The starting design was a 122-residue nanobody directed against an aerobactin siderophore biosynthesis IucA/IucC-like C-terminal domain-containing protein.

Target sequence: MRPEWVERELLDFGVHITNGPMTSDRTLAALFSEAAVMRLLEAEKEAMHAPNLAVAASMFSKRYAYLAVSSSLYLMTLYDGVYQFPPAACAFREDRKIEMDEAACSFVPLEGDRHEWREKVVRELFTECVTPLLDVLNRTSKLSYRILWENVAVRINSLYRSMMREAEEPAVKQRVREDYLYLKQAAGDVFGAQQNPFQHSLNLDDSLLETSNRKTCCMYYKLEKKSESLDYCLVCPLEKKKGTACS

Starting nanobody: EVQLQASGGGFVQPGGSLRLSCAASGATFSLLAAGWFRQAPGKEREFVSAISWSDGNTHYYADSVKGRFTISRDNSKNTVYLQMNSLRAEDTATYYCAWDADGNLESPVDYWGQGTQVTVSS

This is the structural model for those sequences.
Amino acid sequence: MRPEWVERELLDFGVHITNGPMTSDRTLAALFSEAAVMRLLEAEKEAMHAPNLAVAASMFSKRYAYLAVSSSLYLMTLYDGVYQFPPAACAFREDRKIEMDEAACSFVPLEGDRHEWREKVVRELFTECVTPLLDVLNRTSKLSYRILWENVAVRINSLYRSMMREAEEPAVKQRVREDYLYLKQAAGDVFGAQQNPFQHSLNLDDSLLETSNRKTCCMYYKLEKKSESLDYCLVCPLEKKKGTACS
Amino acid sequence: EVQLQASGGGFVQPGGSLRLSCAASGATFSLLAAGWFRQAPGKEREFVSAISWSDGNTHYYADSVKGRFTISRDNSKNTVYLQMNSLRAEDTATYYCAWDADGNLESPVDYWGQGTQVTVSS
Repeated sequence: MRPEWVERELLDFGVHITNGPMTSDRTLAALFSEAAVMRLLEAEKEAMHAPNLAVAASMFSKRYAYLAVSSSLYLMTLYDGVYQFPPAACAFREDRKIEMDEAACSFVPLEGDRHEWREKVVRELFTECVTPLLDVLNRTSKLSYRILWENVAVRINSLYRSMMREAEEPAVKQRVREDYLYLKQAAGDVFGAQQNPFQHSLNLDDSLLETSNRKTCCMYYKLEKKSESLDYCLVCPLEKKKGTACS
Repeated sequence: EVQLQASGGGFVQPGGSLRLSCAASGATFSLLAAGWFRQAPGKEREFVSAISWSDGNTHYYADSVKGRFTISRDNSKNTVYLQMNSLRAEDTATYYCAWDADGNLESPVDYWGQGTQVTVSS
């Protein structure tokens, strides 16, 4: 059984543990199929007024990385634990959150050697829950892997900078630093890839407090805006280049 | 369970100042972009200002408020602020804070605060 505080932490990320029904064509396992992803992307495209499926896929991958990657790494680094994302028992909701079946999920605290445990946690997260979805998004939307992986990297950078800024205990600061460095240096197979997709995009400095704009455009600026609103995403390289359009 | 509490509205004379604040509960709000919107009677809600996730170094302003308004955040209090100076009658509106993990400060936004009324009149 999971500690009650784990559910509260996940809820803050938009990850809900419930006994309620889930939409079967939006479970993570179902979304490994091109047909299910296409239906999701068409719905997202309509809801956000995106001009095409590549833009919708970019927005969806940014959201998914927050829900799944940021939440999992938060628990790993701050609480020395993992909350498993079983692909058949979690679903992407219409309100752009994740719902998980209570009966199928569990919190697994650190046991044994932390270095070995950490590699297992990261490998399982990416090879079971992240990389397969990015592959389907690439195939269905034509969005480049470079953009897809940087959408994930932006979430990791934001998370580790936040954790470093808020950490007060030296042991926690050290763990934040060590886990960030691990993600940047791990072998590509840990992420289900030939090369580590984060080598250059995890670009915080040694303090973990300096931020940098992403190298690729997430295409947020292509969304049709109904009123005066933010034109570019908050880390957009186009804003710093003063109107250079991304493509 | 997320609760957003906006405050700091009121009556002020043209040229005056107000400071709005919006406190959120929850440990992860430093991971969210934050912003302010406003809605005058009979008008659509419009963007006022936004500030980046945890670092607070990247911020944006609508053209109508640039140079007069300053957005900031204090992550230790999970609070975003809007310092409004040189207020004008056209700034009269209900002001809403918004928090969003994507930085998409459009609908749908992850969390909206309750509105606080700002009235600028002599």

Residues were numbered sequentially along each chain, without an antibody numbering scheme. The nanobody's CDR1 loop lay against target residues Asp12, Phe13 and Tyr66, and CDR2 covered Leu234, Val235 and Arg161. CDR3 presented aspartates to the target's Arg63, Arg96 and Arg155. All structures, and all judgments of whether binding rose, fell or held steady, were computed rather than measured. Each variant was compared with the parent sequence, meaning the best design up to that point.

The first variant combined two CDR2 replacements, W53T and D55Y. Trp53 had rested on the target's Leu234 and Val235, while Asp55 lay against Arg161 and hydrogen-bonded to Thr211. Against the target, this form was predicted to perform far worse than the parent sequence. No reliable binding arrangement emerged. Losing an acid beside an arginine may have contributed, but the effects of the two replacements could not be separated.

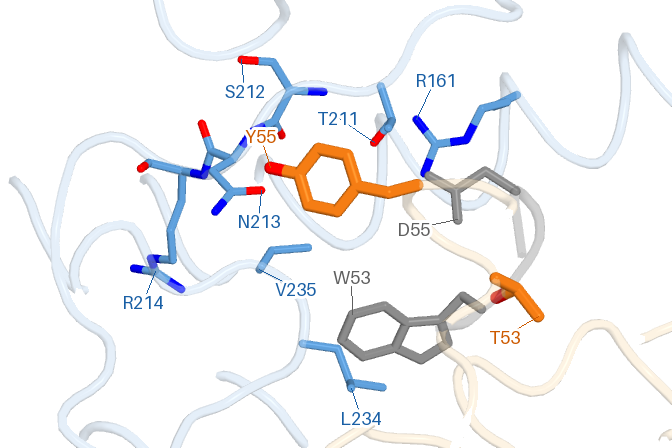
D55Y and W53T laid onto the parent's pose near Arg161, Thr211, Leu234 and Val235, with old side chains gray, new ones orange and target residues blue. In every panel, a dashed line is a polar contact in that particular model; a bond that most other predictions lack is treated as absent in the text.

The next variant paired T28I in CDR1 with W53A in CDR2. Thr28 had touched the target's Asp12 and Phe13 and hydrogen-bonded to the Asp12 backbone, and Trp53 again gave up its place on Leu234 and Val235. The pair rendered the nanobody more potent in predicted binding, and both were carried forward. Ile28 kept the packing without the hydrogen bond. Ala53 formed a backbone-to-backbone hydrogen bond with target Leu234, and the binder's Asp55 gained a salt bridge to Arg165. Removing the bulky indole may have let the main chains approach, although this variant alone could not apportion the credit.

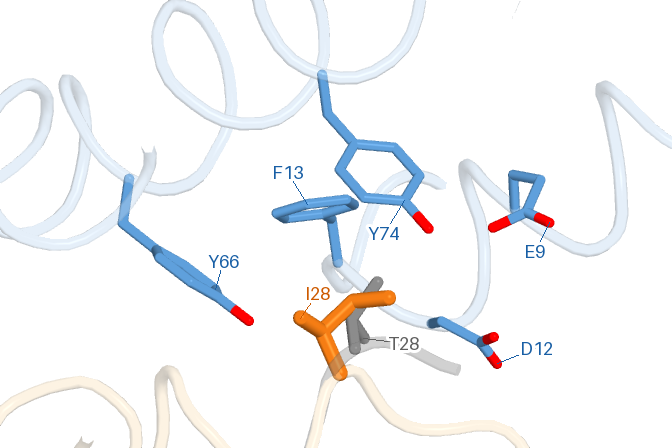
T28I beside target residues Asp12, Phe13, Tyr66 and Tyr74.

A101I enlarged a CDR3 alanine that touched the target's Tyr66 and bonded through its backbone to Arg155. The computed verdict was beneficial, and the variant became the parent sequence. Ile101 preserved both interactions and also packed against Arg63. Its branched hydrocarbon probably filled space between the tyrosine ring and the aliphatic stem of the arginine, outweighing the loss of polar contacts elsewhere, including the salt bridge from binder Asp102 to Arg155.

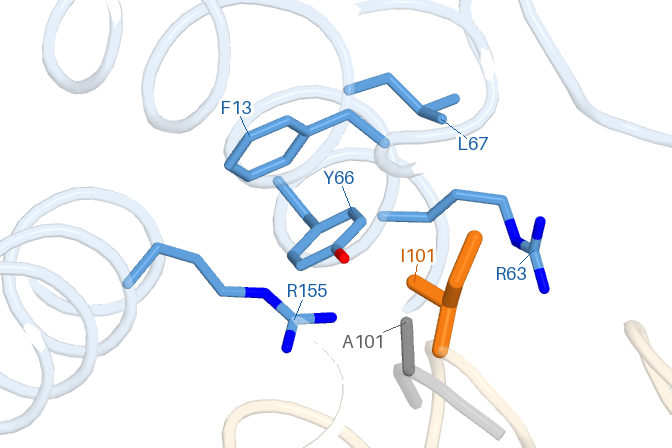
A101I among target residues Arg63, Tyr66, Leu67 and Arg155.

S54G removed a CDR2 side chain that only grazed the target's Ser158 and Arg165. The glycine form was predicted to perform on a par with the parent sequence and was not adopted. Gly54 made no lasting contact, suggesting that the serine had contributed little.

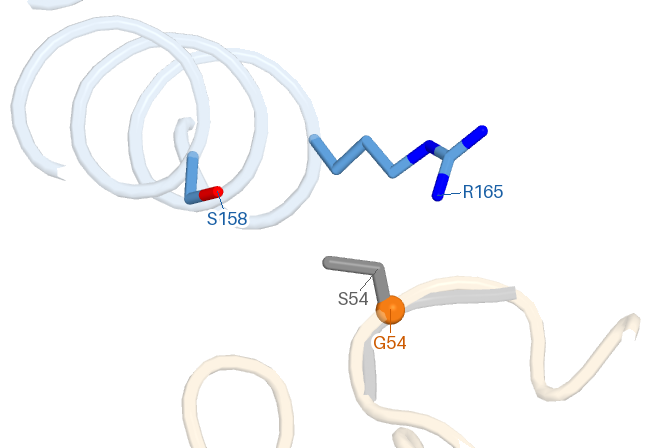
S54G near target residues Ser158 and Arg165.

D100Y replaced a CDR3 aspartate whose original salt bridge to target Arg63 had by now dwindled to a marginal contact. The replacement made the binder more potent in the prediction and was retained. Tyr100 itself merely brushed target Val235, so its own contacts did not explain the gain. Elsewhere, the binder's Gly103 formed a main-chain hydrogen bond with Leu234, Phe29 settled against Asp12, and Tyr111 bonded to the Leu11 backbone. The benefit may therefore have come indirectly, through the seating of the loops.

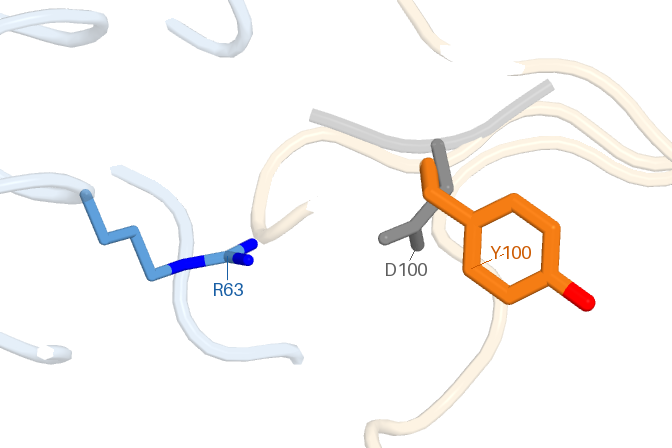
D100Y near target residue Arg63.

N104D introduced a charge at a CDR3 position that lightly touched the target's Met48, Met59 and Tyr220. The change was computed to be detrimental and was discarded. Asp104 pressed closer to Met59 and Tyr220, while the binder's Phe29 and Ala53 lost packing. A carboxylate is costly to strip of water, and these largely nonpolar neighbors probably offered little in return.

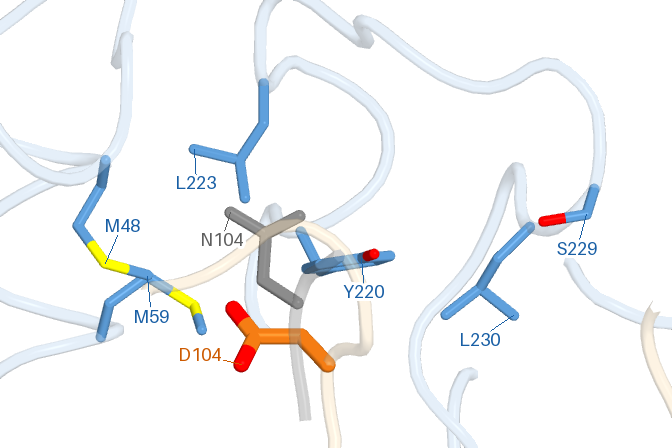
N104D among target residues Met48, Met59 and Tyr220.

P108D exchanged a CDR3 proline that rested on target Ala47. This form was predicted to perform far worse than the parent sequence. Asp108 made only glancing contact with target Arg63, the nanobody shifted, and its Gly103 and Tyr111 lost their hydrogen bonds to the target backbone. The proline ring had probably both supplied a small nonpolar contact and restrained the loop.

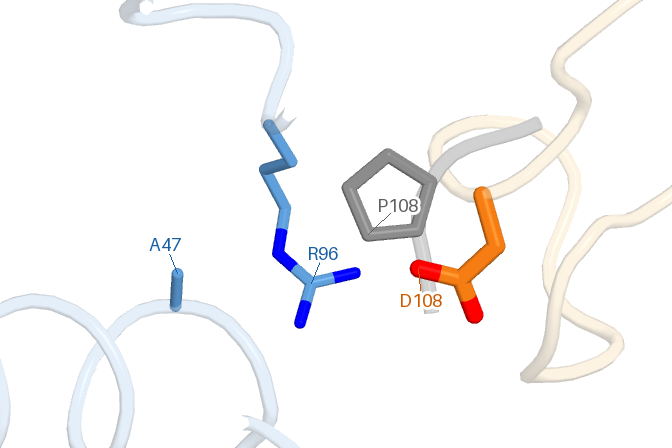
P108D near target residues Ala47 and Arg96.

S54T added a methyl group to the CDR2 serine at the fringe of target Ser158 and Arg165. It left the binder neither more nor less potent in the prediction, and serine stayed. Thr54 skimmed the same residues and Arg161. Like the glycine result, this suggested a peripheral position tolerant of small side chains.

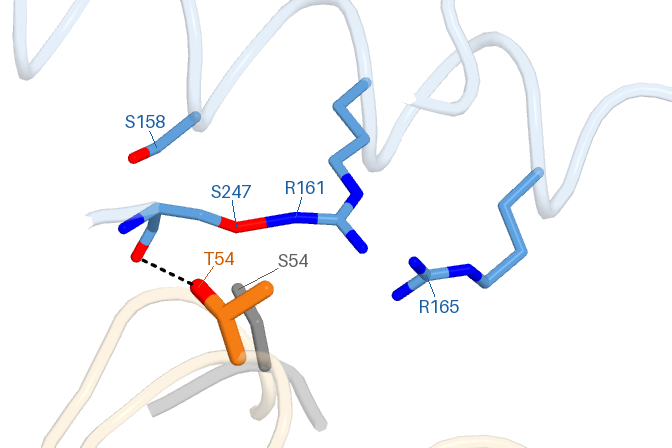
S54T near target residues Ser158, Arg161 and Arg165.

D102W placed an indole where a CDR3 aspartate formed salt bridges with the target's Arg63 and Arg96. The computed effect was severely detrimental. Trp102 packed on target Met59, Lys62 and Arg63, but the salt bridges disappeared and the nanobody moved, costing CDR2 its packing on Leu234 and Val235. Added surface apparently could not substitute for a compact negative charge between arginines.

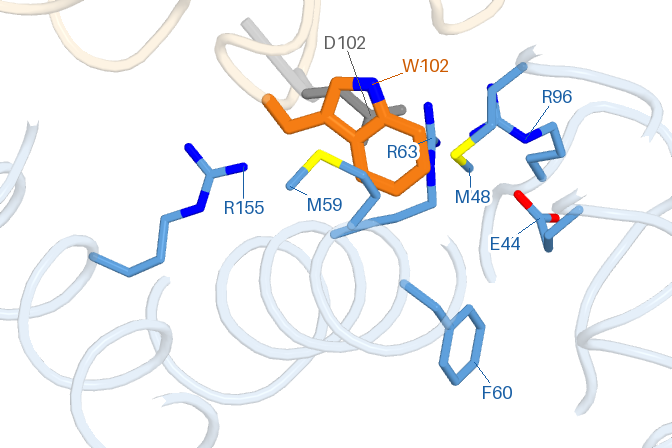
D102W among target residues Met59, Arg63, Arg96 and Arg155.

I28T restored the original CDR1 residue where isoleucine now touched the target's Asp12, Phe13 and Tyr74. The reverted form was expected to bind about as well as the parent sequence, which kept Ile28. Thr28 maintained that packing and recovered its hydrogen bond to the Asp12 backbone. Either β-branched residue thus seemed adequate, implying that W53A had supplied most of their earlier joint gain, although the background had since changed.

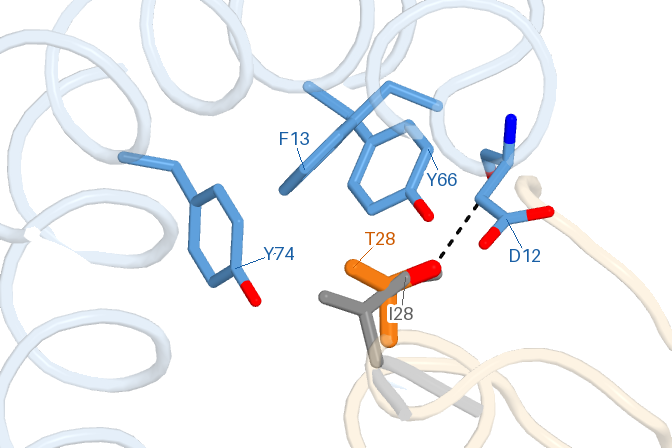
I28T beside target residues Asp12, Phe13 and Tyr74.

S107W enlarged a CDR3 serine that made slight contact with the target's Ala47 and Met48. The replacement rendered the binder less potent in the prediction and was dropped. Trp107 lay against both residues and Arg96, while the binder's Phe29 left Asp12. These contacts did not clearly explain the decline, though the ring may have crowded an arginine that paired with binder Asp102.

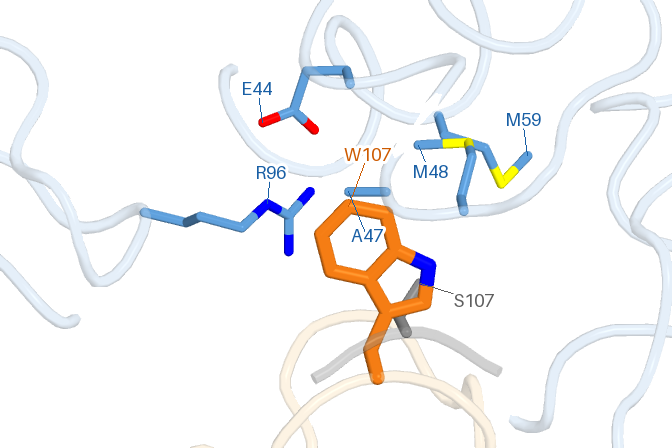
S107W near target residues Ala47, Met48 and Arg96.

P108L put a flexible hydrophobic side chain in place of the proline on target Ala47. The computed verdict was detrimental. Leu108 packed on target Met48 instead, the pose changed, and the binder's Ala53 lost its backbone bond to Leu234. Since both a charged and a nonpolar replacement displaced the nanobody, proline's shape and rigidity probably mattered more than hydrophobicity alone.

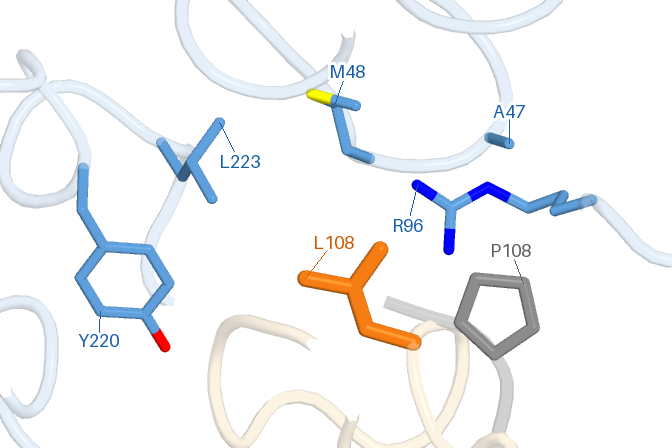
P108L near target residues Ala47, Met48 and Tyr220.

I101R brought a positive charge to the CDR3 site that packed on target Arg63 and Tyr66 and bonded through its backbone to Arg155. The arginine form was predicted to perform far worse than the parent sequence. No dependable pose was found, plausibly because a long cationic side chain was ill suited to a site flanked by target arginines.

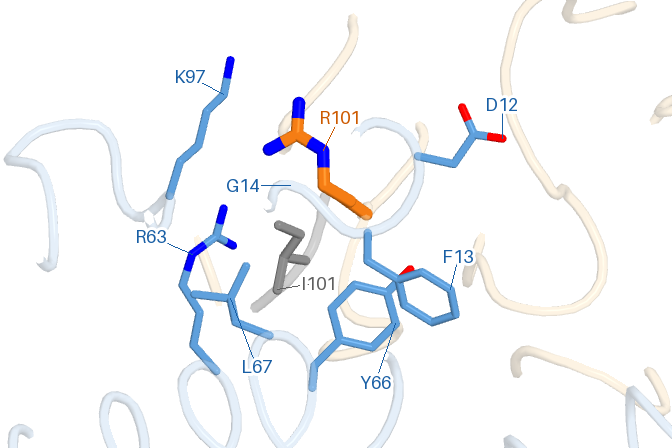
I101R among target residues Phe13, Arg63, Tyr66 and Leu67.

I101L and L105V were then made together in CDR3, where Ile101 lay on the target's Arg63 and Tyr66 and Leu105 on Leu234. They lowered the predicted potency of binding and were not kept. Leu101 remained on Tyr66 but lost Arg63 and Arg155, while Val105 left Leu234 and scarcely reached Tyr220. The nanobody shifted, and CDR1 lost packing on target Phe13 and Tyr66. Altered branching, shortened reach or both could have been responsible.

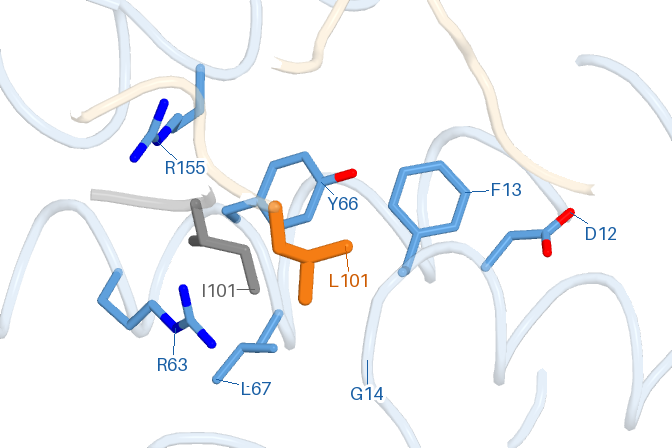
I101L among target residues Arg63, Tyr66, Leu67 and Arg155.

The best design overall carried T28I, W53A, D100Y and A101I. It was predicted to bind far better than the starting nanobody, with a confidently modelled interface.

Final nanobody: EVQLQASGGGFVQPGGSLRLSCAASGAIFSLLAAGWFRQAPGKEREFVSAISASDGNTHYYADSVKGRFTISRDNSKNTVYLQMNSLRAEDTATYYCAWYIDGNLESPVDYWGQGTQVTVSS

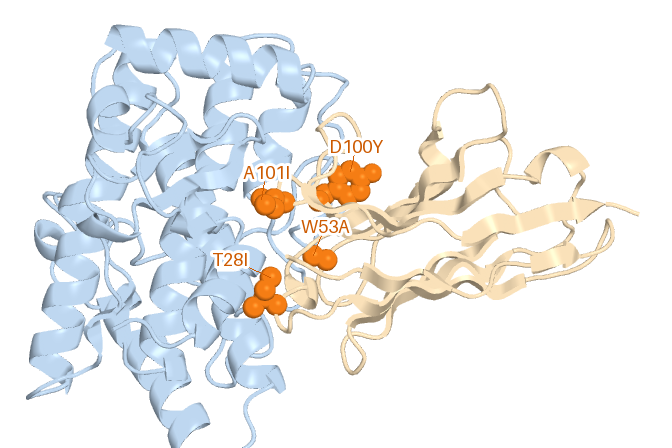
The final complex, with the target pale blue, the binder pale orange and side chains that differ from the start shown as orange spheres.

For this target, the predictions favored a binder with isoleucine at position 101 against Arg63 and Tyr66, and aspartate at 102 between Arg63 and Arg96. A small residue at binder position 53 accompanied close backbone pairing with target Leu234, which Gly103 also engaged. Tyrosine was preferred to aspartate at 100, and proline was favored at 108, against target Ala47. Binder Asp55 and Asp110 supplied further salt bridges to arginines and Leu105 covered Leu234, although none was tested alone. Position 28 accepted isoleucine or threonine, and position 54 accepted glycine, serine or threonine. The predictions disfavored a positive charge at 101, an acid at 104, tryptophan at 102 or 107, and the loss of proline at 108, even when the new side chain made additional contacts.